Ranking minibinder variants against ribosomal protein uS8

The target was bacterial small ribosomal subunit protein uS8.

Target sequence: MSMTDPIADMLTRIRNAGMAKHQKVDIPSSNLKVSLANLLRNEGFIKNYKVIADNKQGVLRVYLKYIDEKDHVINEIKRVSKPGGRVYVDSDGIPKVKNGLGVAVLSTSKGIITDKSAREFGIGGELICTVW

Starting binder: MSQVERDAAELIRLAEEVKSGRRPLTKSVLQEIFALHRAILRSEEYDEVVDGEMGKRYHAARRFAAELANQ

Structure prediction before any mutation:
């Protein structure tokens, strides 16, 4: 789908796999995608992930998380900053996702972090995606 | 009882009380519901609360919390 936006491709694969009730989804790996997967696991939106060597960039395998074996834990995961229109926010401009129910993900000088962490550090960054 | 089970029971209790009108929906109650939801999601013991009767009540409470977030 989006070879010009590999992050949007990752999010679409996760969204589609969750709608299809798959237990896992395989995604072409990269350092940024692995960092994002790690954040999603730590925030409880996926069960786990691993990187599988394949003599190329590797495969990022994401294990999906469900409620009562039927509803995907992720209600919505949305790409914000895109190659055709980057979105940067300072610490005061970090949005609350769903009035605080969800999480905003930022790329910052301290790495890929949540809106909560970015506010605590007093830093802004590129608004990568939101999830709830 | 584990922490995730205590959090789920509290989330269920708050959500059901708000839904039934026994508890007014204040900002602090809303924030507590959201905080419990996030804590349950992040728990390594999440699987303990997603099945059975507690799981059914947790799922209903979580959907209610999502409806509140849309207001």
């Amino acid at each position: 789908m989006s070879m010009t936006d590999p992050i949007a491709d990752m999010l679409t694969r996760i969204r589609n796999a969750g709608m299809a009730k798959h237990q896992k989804v395989d995604i072409p790996s990269s350092n940024l995608k692995v960092s994002l997967a790690n954040l999603l696991r730590n925030e409880g939106f996926i069960k786990n992930y691993k990187v599988i060597a394949d003599n190329k960039q590797g495969v990022l395998r994401v294990y999906l998380k469900y409620i009562d074996e039927k509803d995907h834990v992720i209600n919505e995961i949305k790409r914000v900053s895109k190659p055709g229109g980057r979105v940067y926010v300072d610490s005061d401009g970090i949005p609350k996702v769903k009035n605080g129910l969800g999480v905003a993900v930022l790329s910052t000088s301290k790495g890929i972090i949540t809106d909560k962490s970015a506010r605590e550090f007093g830093i802004g960054g590129e608004l990568i995606c939101t999830v709830w | 009882m584990s922490q995730v089970e205590r959090d789920a029971a509290e989330l269920i209790r708050l959500a059901e009380e708000v839904k039934s009108g026994r508890r007014p929906l204040t900002k602090s109650v809303l924030q507590e519901i959201f905080a419990l939801h996030r804590a349950i999601l992040r728990s390594e013991e999440y699987d303990e609360v997603v099945d059975g009767e507690m799981g059914k009540r947790y799922h209903a409470a979580r959907r209610f919390a999502a409806e509140l977030a849309n207001q």

All structures were computer models, and all effects on binding were predicted from them rather than measured.

The first trial combined R42E, H59D and A69S, and computed binding went down sharply. In the starting binder, Arg42 formed a salt bridge with target Glu43, His59 hydrogen-bonded to target Asp71, and Ala69 rested against target Lys98 and Leu101. Placing acids opposite two target acids probably caused repulsion, but the variant could not be placed reliably, and the three effects were not separable.

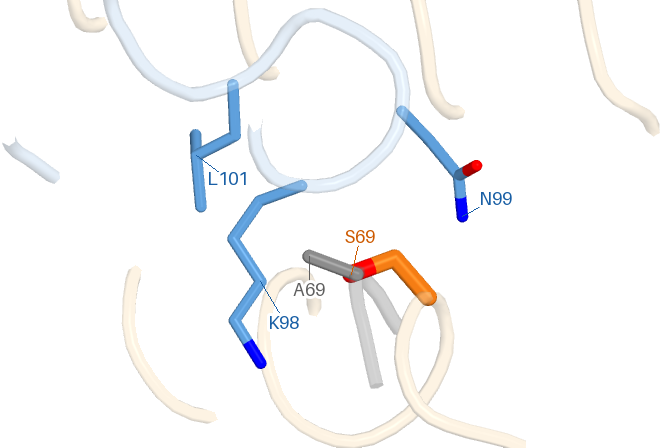
A69S near target Lys98, Asn99 and Leu101, overlaid on the earlier pose, with the old side chain gray, the new one orange and target residues blue. The close-ups each come from a single predicted structure, whose polar contacts are dashed; the text goes by what most predictions agree on, which may be fewer bonds.

Next came L41G with V50I, a pair inferior by the score. The binder's Leu41, in helix 2, had lain against target Phe45 and Val73, whereas its Val50 only grazed target Asp68. No dependable pose emerged. Glycine was the likelier culprit, since it removes a hydrophobic side chain and tends to loosen helices.

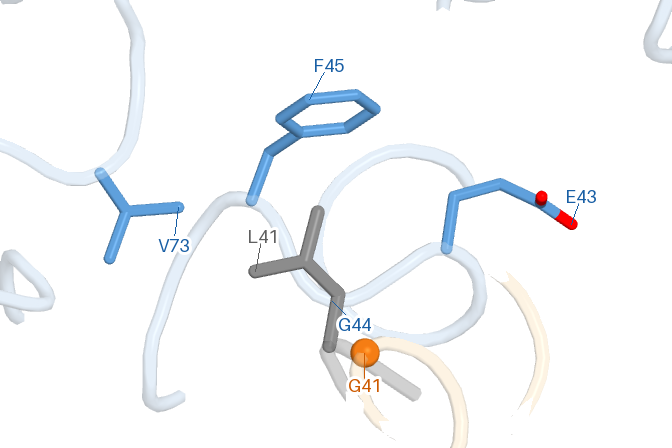
L41G beside target Glu43, Gly44, Phe45 and Val73.

Together, L41S, D47T and N70D were predicted to destabilize the complex. On the binder, Ser41 lost leucine's packing against target Phe45 and Val73, Thr47 made no lasting contact, and Asp70 turned a hydrogen bond with target Lys98 into a salt bridge. The new charge pair apparently could not make up for the lost hydrophobic contact.

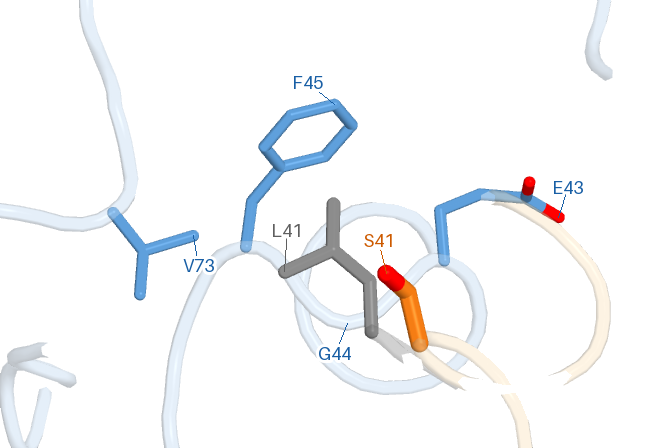
L41S with target Glu43, Gly44, Phe45 and Val73.

With R42E alone, computed binding went down steeply. The substitution replaced the positive partner of target Glu43 with a like charge, and the model no longer settled on a binding mode. This reversal was enough to cause a large loss without the first trial's other substitutions.

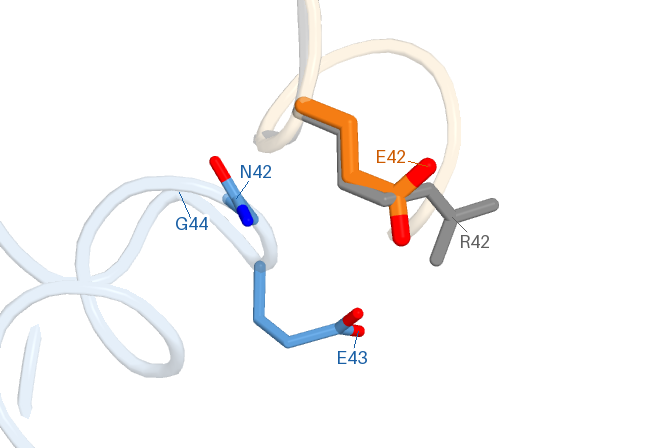
R42E overlaid on the earlier pose, near target Asn42, Glu43 and Gly44.

A trial of F34M, R38K and L41G was far inferior by the score. All three sat in binder helix 2, where Phe34 had covered target Asn99 and Leu101 and Arg38 had hydrogen-bonded to the backbone of target Gly100. Disturbing these along with binder Leu41 plausibly undermined that helix's grip, though there was no trustworthy pose to check.

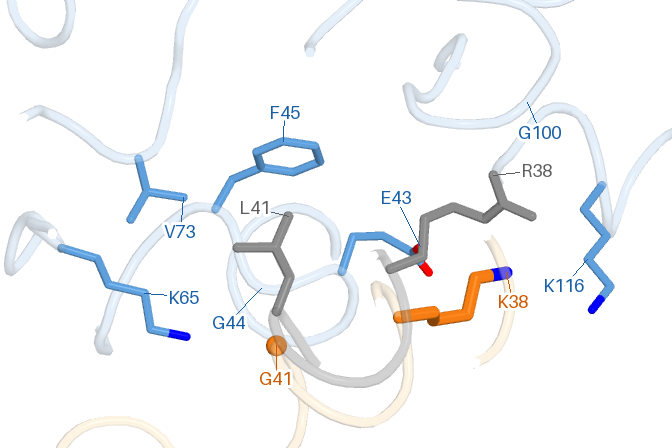
L41G and R38K among target residues including Glu43, Phe45, Val73 and Gly100.

In helix 4, R62N, A69G and N70Y left computed binding about level. Binder Asn62 still touched target Ile67 but lacked arginine's hydrogen bond to the target's Val73 backbone. The binder's Gly69 kept only glancing contacts, while its Tyr70 traded a hydrogen bond with target Lys98 for packing against target Trp132. Gains and losses may have cancelled.

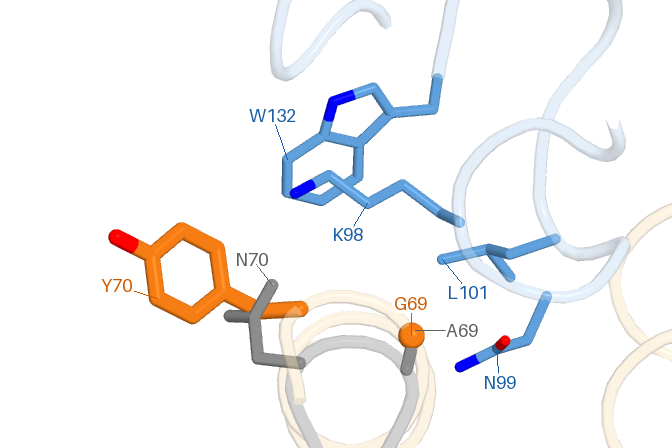
A69G and N70Y near target Lys98, Asn99, Leu101 and Trp132.

R42K roughly tied with the parent sequence, which was still the starting binder. Lysine stayed against target Glu43, although the modelled salt bridge disappeared. Set beside R42E, this suggested that a compatible charge mattered more than arginine's exact geometry.

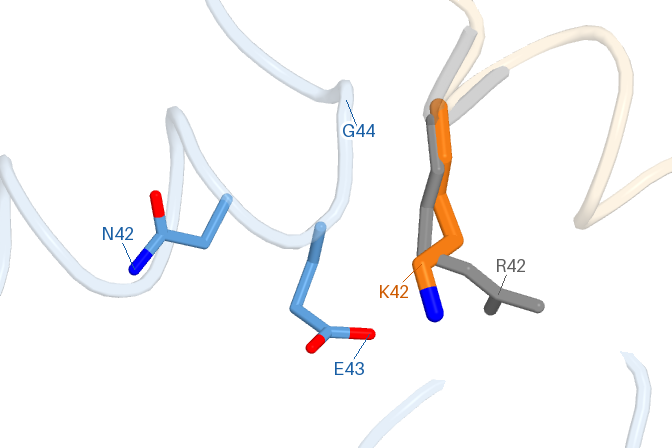
R42K beside target Asn42, Glu43 and Gly44.

The A66R substitution was predicted to stabilize the complex and was carried forward. Alanine, in binder helix 4, had only brushed target Leu101 and Trp132. Arginine formed a salt bridge with target Asp71 and both packed against and hydrogen-bonded to target Asn75, so its reach and charge probably suited this polar patch. Binder Asp51 also no longer sat close to the target's acidic Asp68 and Glu69.

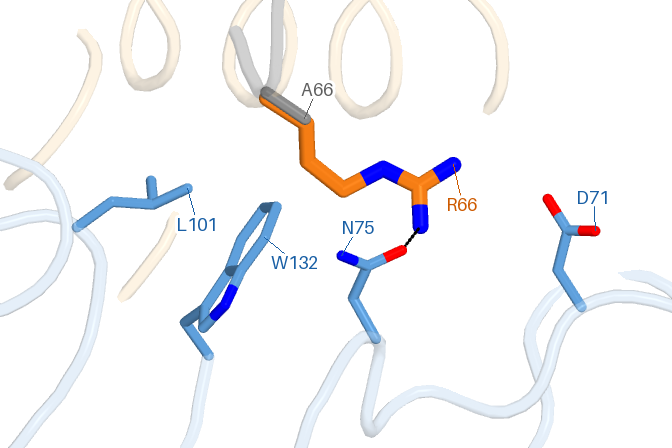
A66R with target Asp71, Asn75, Leu101 and Trp132.

On the new parent sequence, N70D made little difference to the score and was not kept. Binder Asn70 had hydrogen-bonded to target Lys98 and leaned on target Trp132. Aspartate made a salt bridge to that lysine but gave up the tryptophan contact, apparently an even exchange.

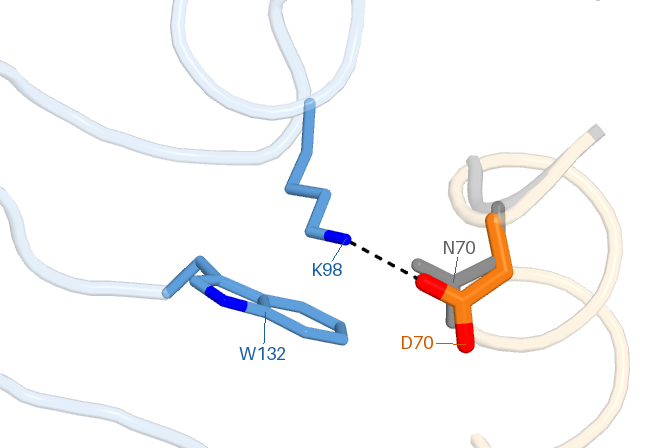
N70D near target Lys98 and Trp132.

When H37W and E53P were tried, computed binding went up, and both entered the parent sequence. Binder Trp37 met target Leu101 as histidine had, but offered a larger, more hydrophobic ring. Position 53, in a binder loop, had no persistent target contact before or after. Elsewhere, binder Tyr46 recovered a hydrogen bond to the target's Tyr66 backbone, while binder Phe34 and Ala69 lost some packing.

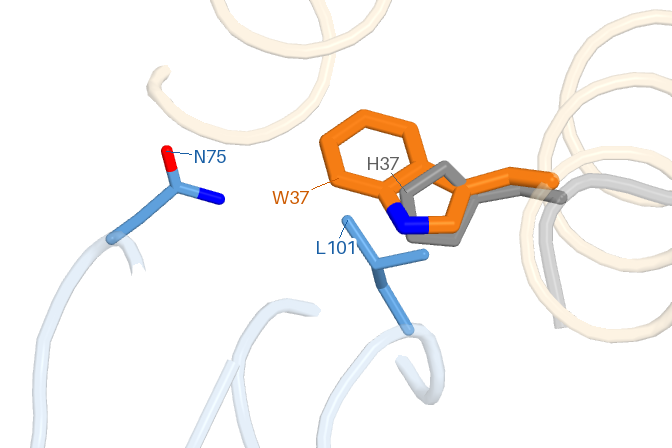
H37W beside target Asn75 and Leu101.

Reverting with W37H was inferior by the score. Histidine still contacted target Leu101, but binder Arg38 lost its packing there, and hydrogen bonds from binder Tyr46 and His59 were lost too. Because the proline remained, this trial isolated a predicted benefit of tryptophan in this background, perhaps through how it seated neighbouring side chains.

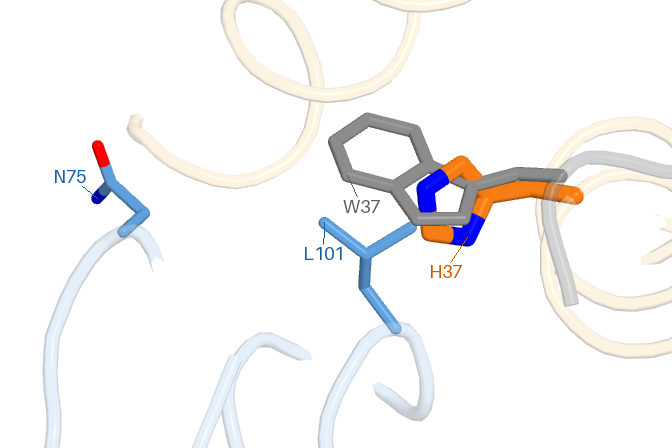
W37H beside target Asn75 and Leu101.

The pair Y46I and Y58L was predicted to destabilize the complex severely. Binder Tyr46, in helix 3, had lain along target Lys65 and bonded to the target's Tyr66 backbone, whereas isoleucine only skimmed target Ile67. Binder Tyr58 had packed against that same Ile67, and leucine made no steady contact. The shorter aliphatic side chains seemed unable to replace the rings, though either substitution could have dominated.

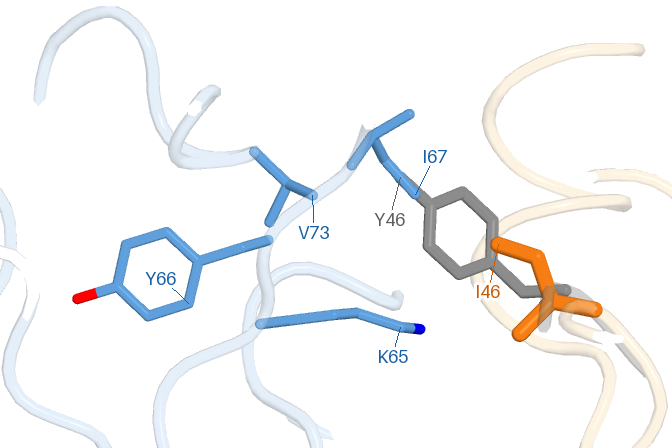
Y46I with target Lys65, Tyr66, Ile67 and Val73.

Q31R, R42E and S43D sent computed binding far down and left no reliable pose. Binder Gln31 and Ser43 had made little or no contact, so the simplest explanation was again the charge reversal opposite target Glu43.

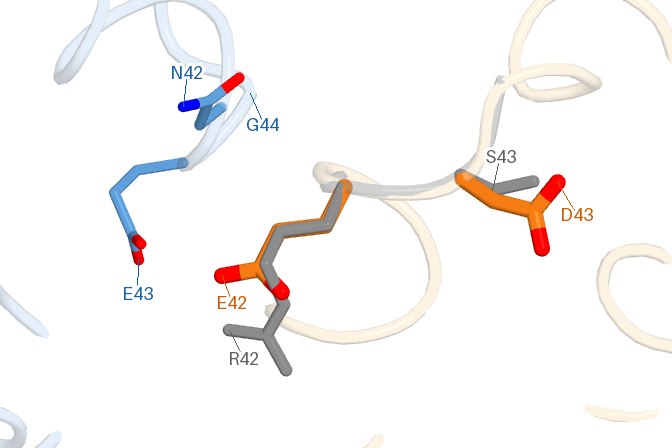
R42E and S43D overlaid on the earlier pose, near target Asn42, Glu43 and Gly44.

The combination of R38I, R62S and R63K was also far inferior by the score. In the parent sequence, Arg38 formed a salt bridge with target Glu43, hydrogen-bonded to the target backbone and packed against target Phe45 and Leu101. Binder Arg62 engaged target Ile67 and Val73, and binder Arg63 paired with target Asp71. Isoleucine could not supply arginine's polar bonds, but with three substitutions and no credible pose, the cause remained uncertain.

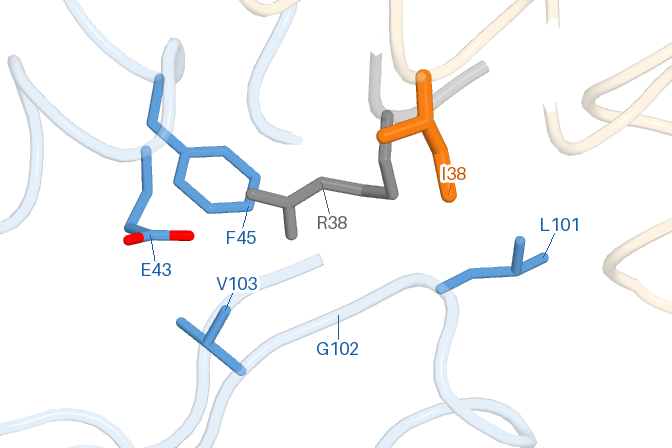
R38I among target Glu43, Phe45, Leu101, Gly102 and Val103.

W37H, Y46F and R62N together were superior by the score, and this variant became the parent sequence. The binder's His37, Phe46 and Asn62 preserved packing against target Leu101, Lys65 and Ile67, respectively, although the latter two gave up hydrogen bonds to the target backbone. Binder Phe34 and Ala69 regained packing, while binder Leu41 and Arg66 lost some. These contacts did not clearly explain the gain, especially as W37H alone had been unfavorable.

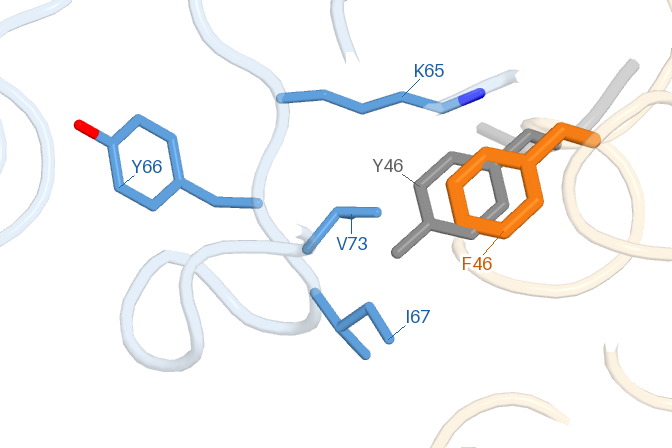
Y46F with target Lys65, Tyr66, Ile67 and Val73.

After F46V, computed binding went down by a wide margin. Valine scarcely reached target Lys65, and binder Asn62 lost contact with target Ile67. As with isoleucine earlier, hydrophobicity alone seemed insufficient without a ring long enough to lie along the lysine's aliphatic stem.

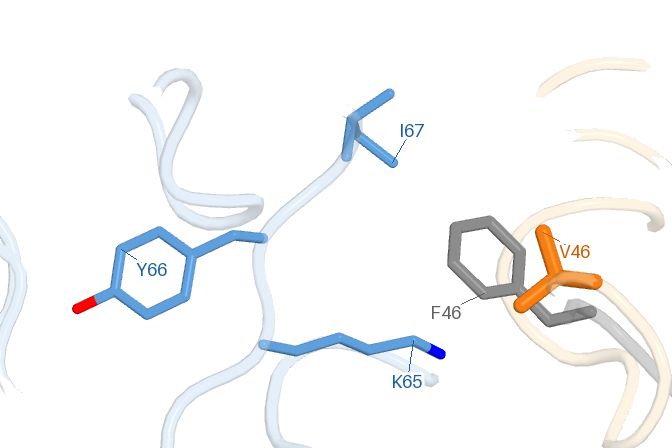
F46V near target Lys65, Tyr66 and Ile67.

Q31K was predicted to be roughly neutral and was not adopted. Binder Gln31 had hydrogen-bonded to the backbone of target Asn99, while lysine found no stable partner, suggesting that this bond contributed little.

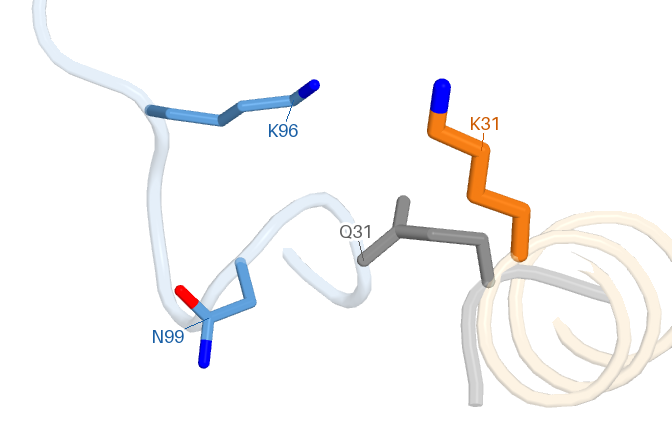
Q31K near target Lys96 and Asn99.

The F46N substitution was predicted to destabilize the complex greatly. Asparagine lost the contact with target Lys65, binder Tyr58 came off target Ile67, and binder His59 let go of target Asp71. A new salt bridge between binder Arg63 and target Asp68 did not compensate. The aromatic ring may therefore have helped position helix 4 as well.

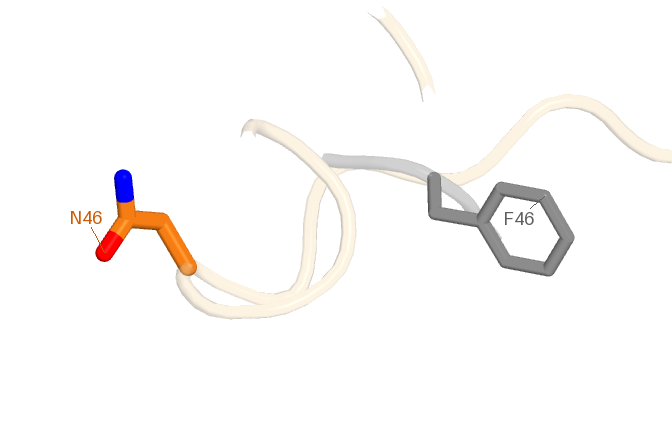
F46N, with the old binder laid onto the new pose and no target residue close enough to draw.

The best design overall carried Y46F, E53P, R62N and A66R. It was far superior to the start by the score, and its interface was modelled with confidence.

Final binder: MSQVERDAAELIRLAEEVKSGRRPLTKSVLQEIFALHRAILRSEEFDEVVDGPMGKRYHAANRFARELANQ

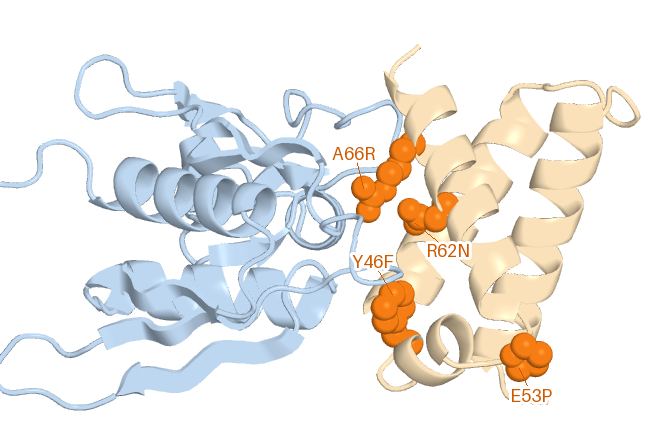
The whole final complex, with the target pale blue, the binder pale orange and side chains that differ from the start as orange spheres.

Overall, the predictions favored hydrophobic packing flanked by positive charges facing the target's acids. In binder helix 2, that meant leucine at 41 against target Val73 and arginine or lysine at 42 opposite target Glu43. Binder Phe34 and Arg38 covered the region around target Leu101, although neither was tested alone. Binder position 37 accepted histidine or tryptophan, with tryptophan ahead in the only direct comparison. Position 46 called for an aromatic ring against target Lys65, and the tyrosine hydroxyl appeared dispensable.

In binder helix 4, the predictions favored arginine at 66, reaching target Asn75, alongside binder Tyr58, His59, Asn62 and Arg63 around target Ile67 and Asp71. Binder positions 31 and 70 tolerated the single substitutions tried. The things to avoid were an acid at binder position 42, glycine or serine at 41, and smaller nonaromatic side chains at 46.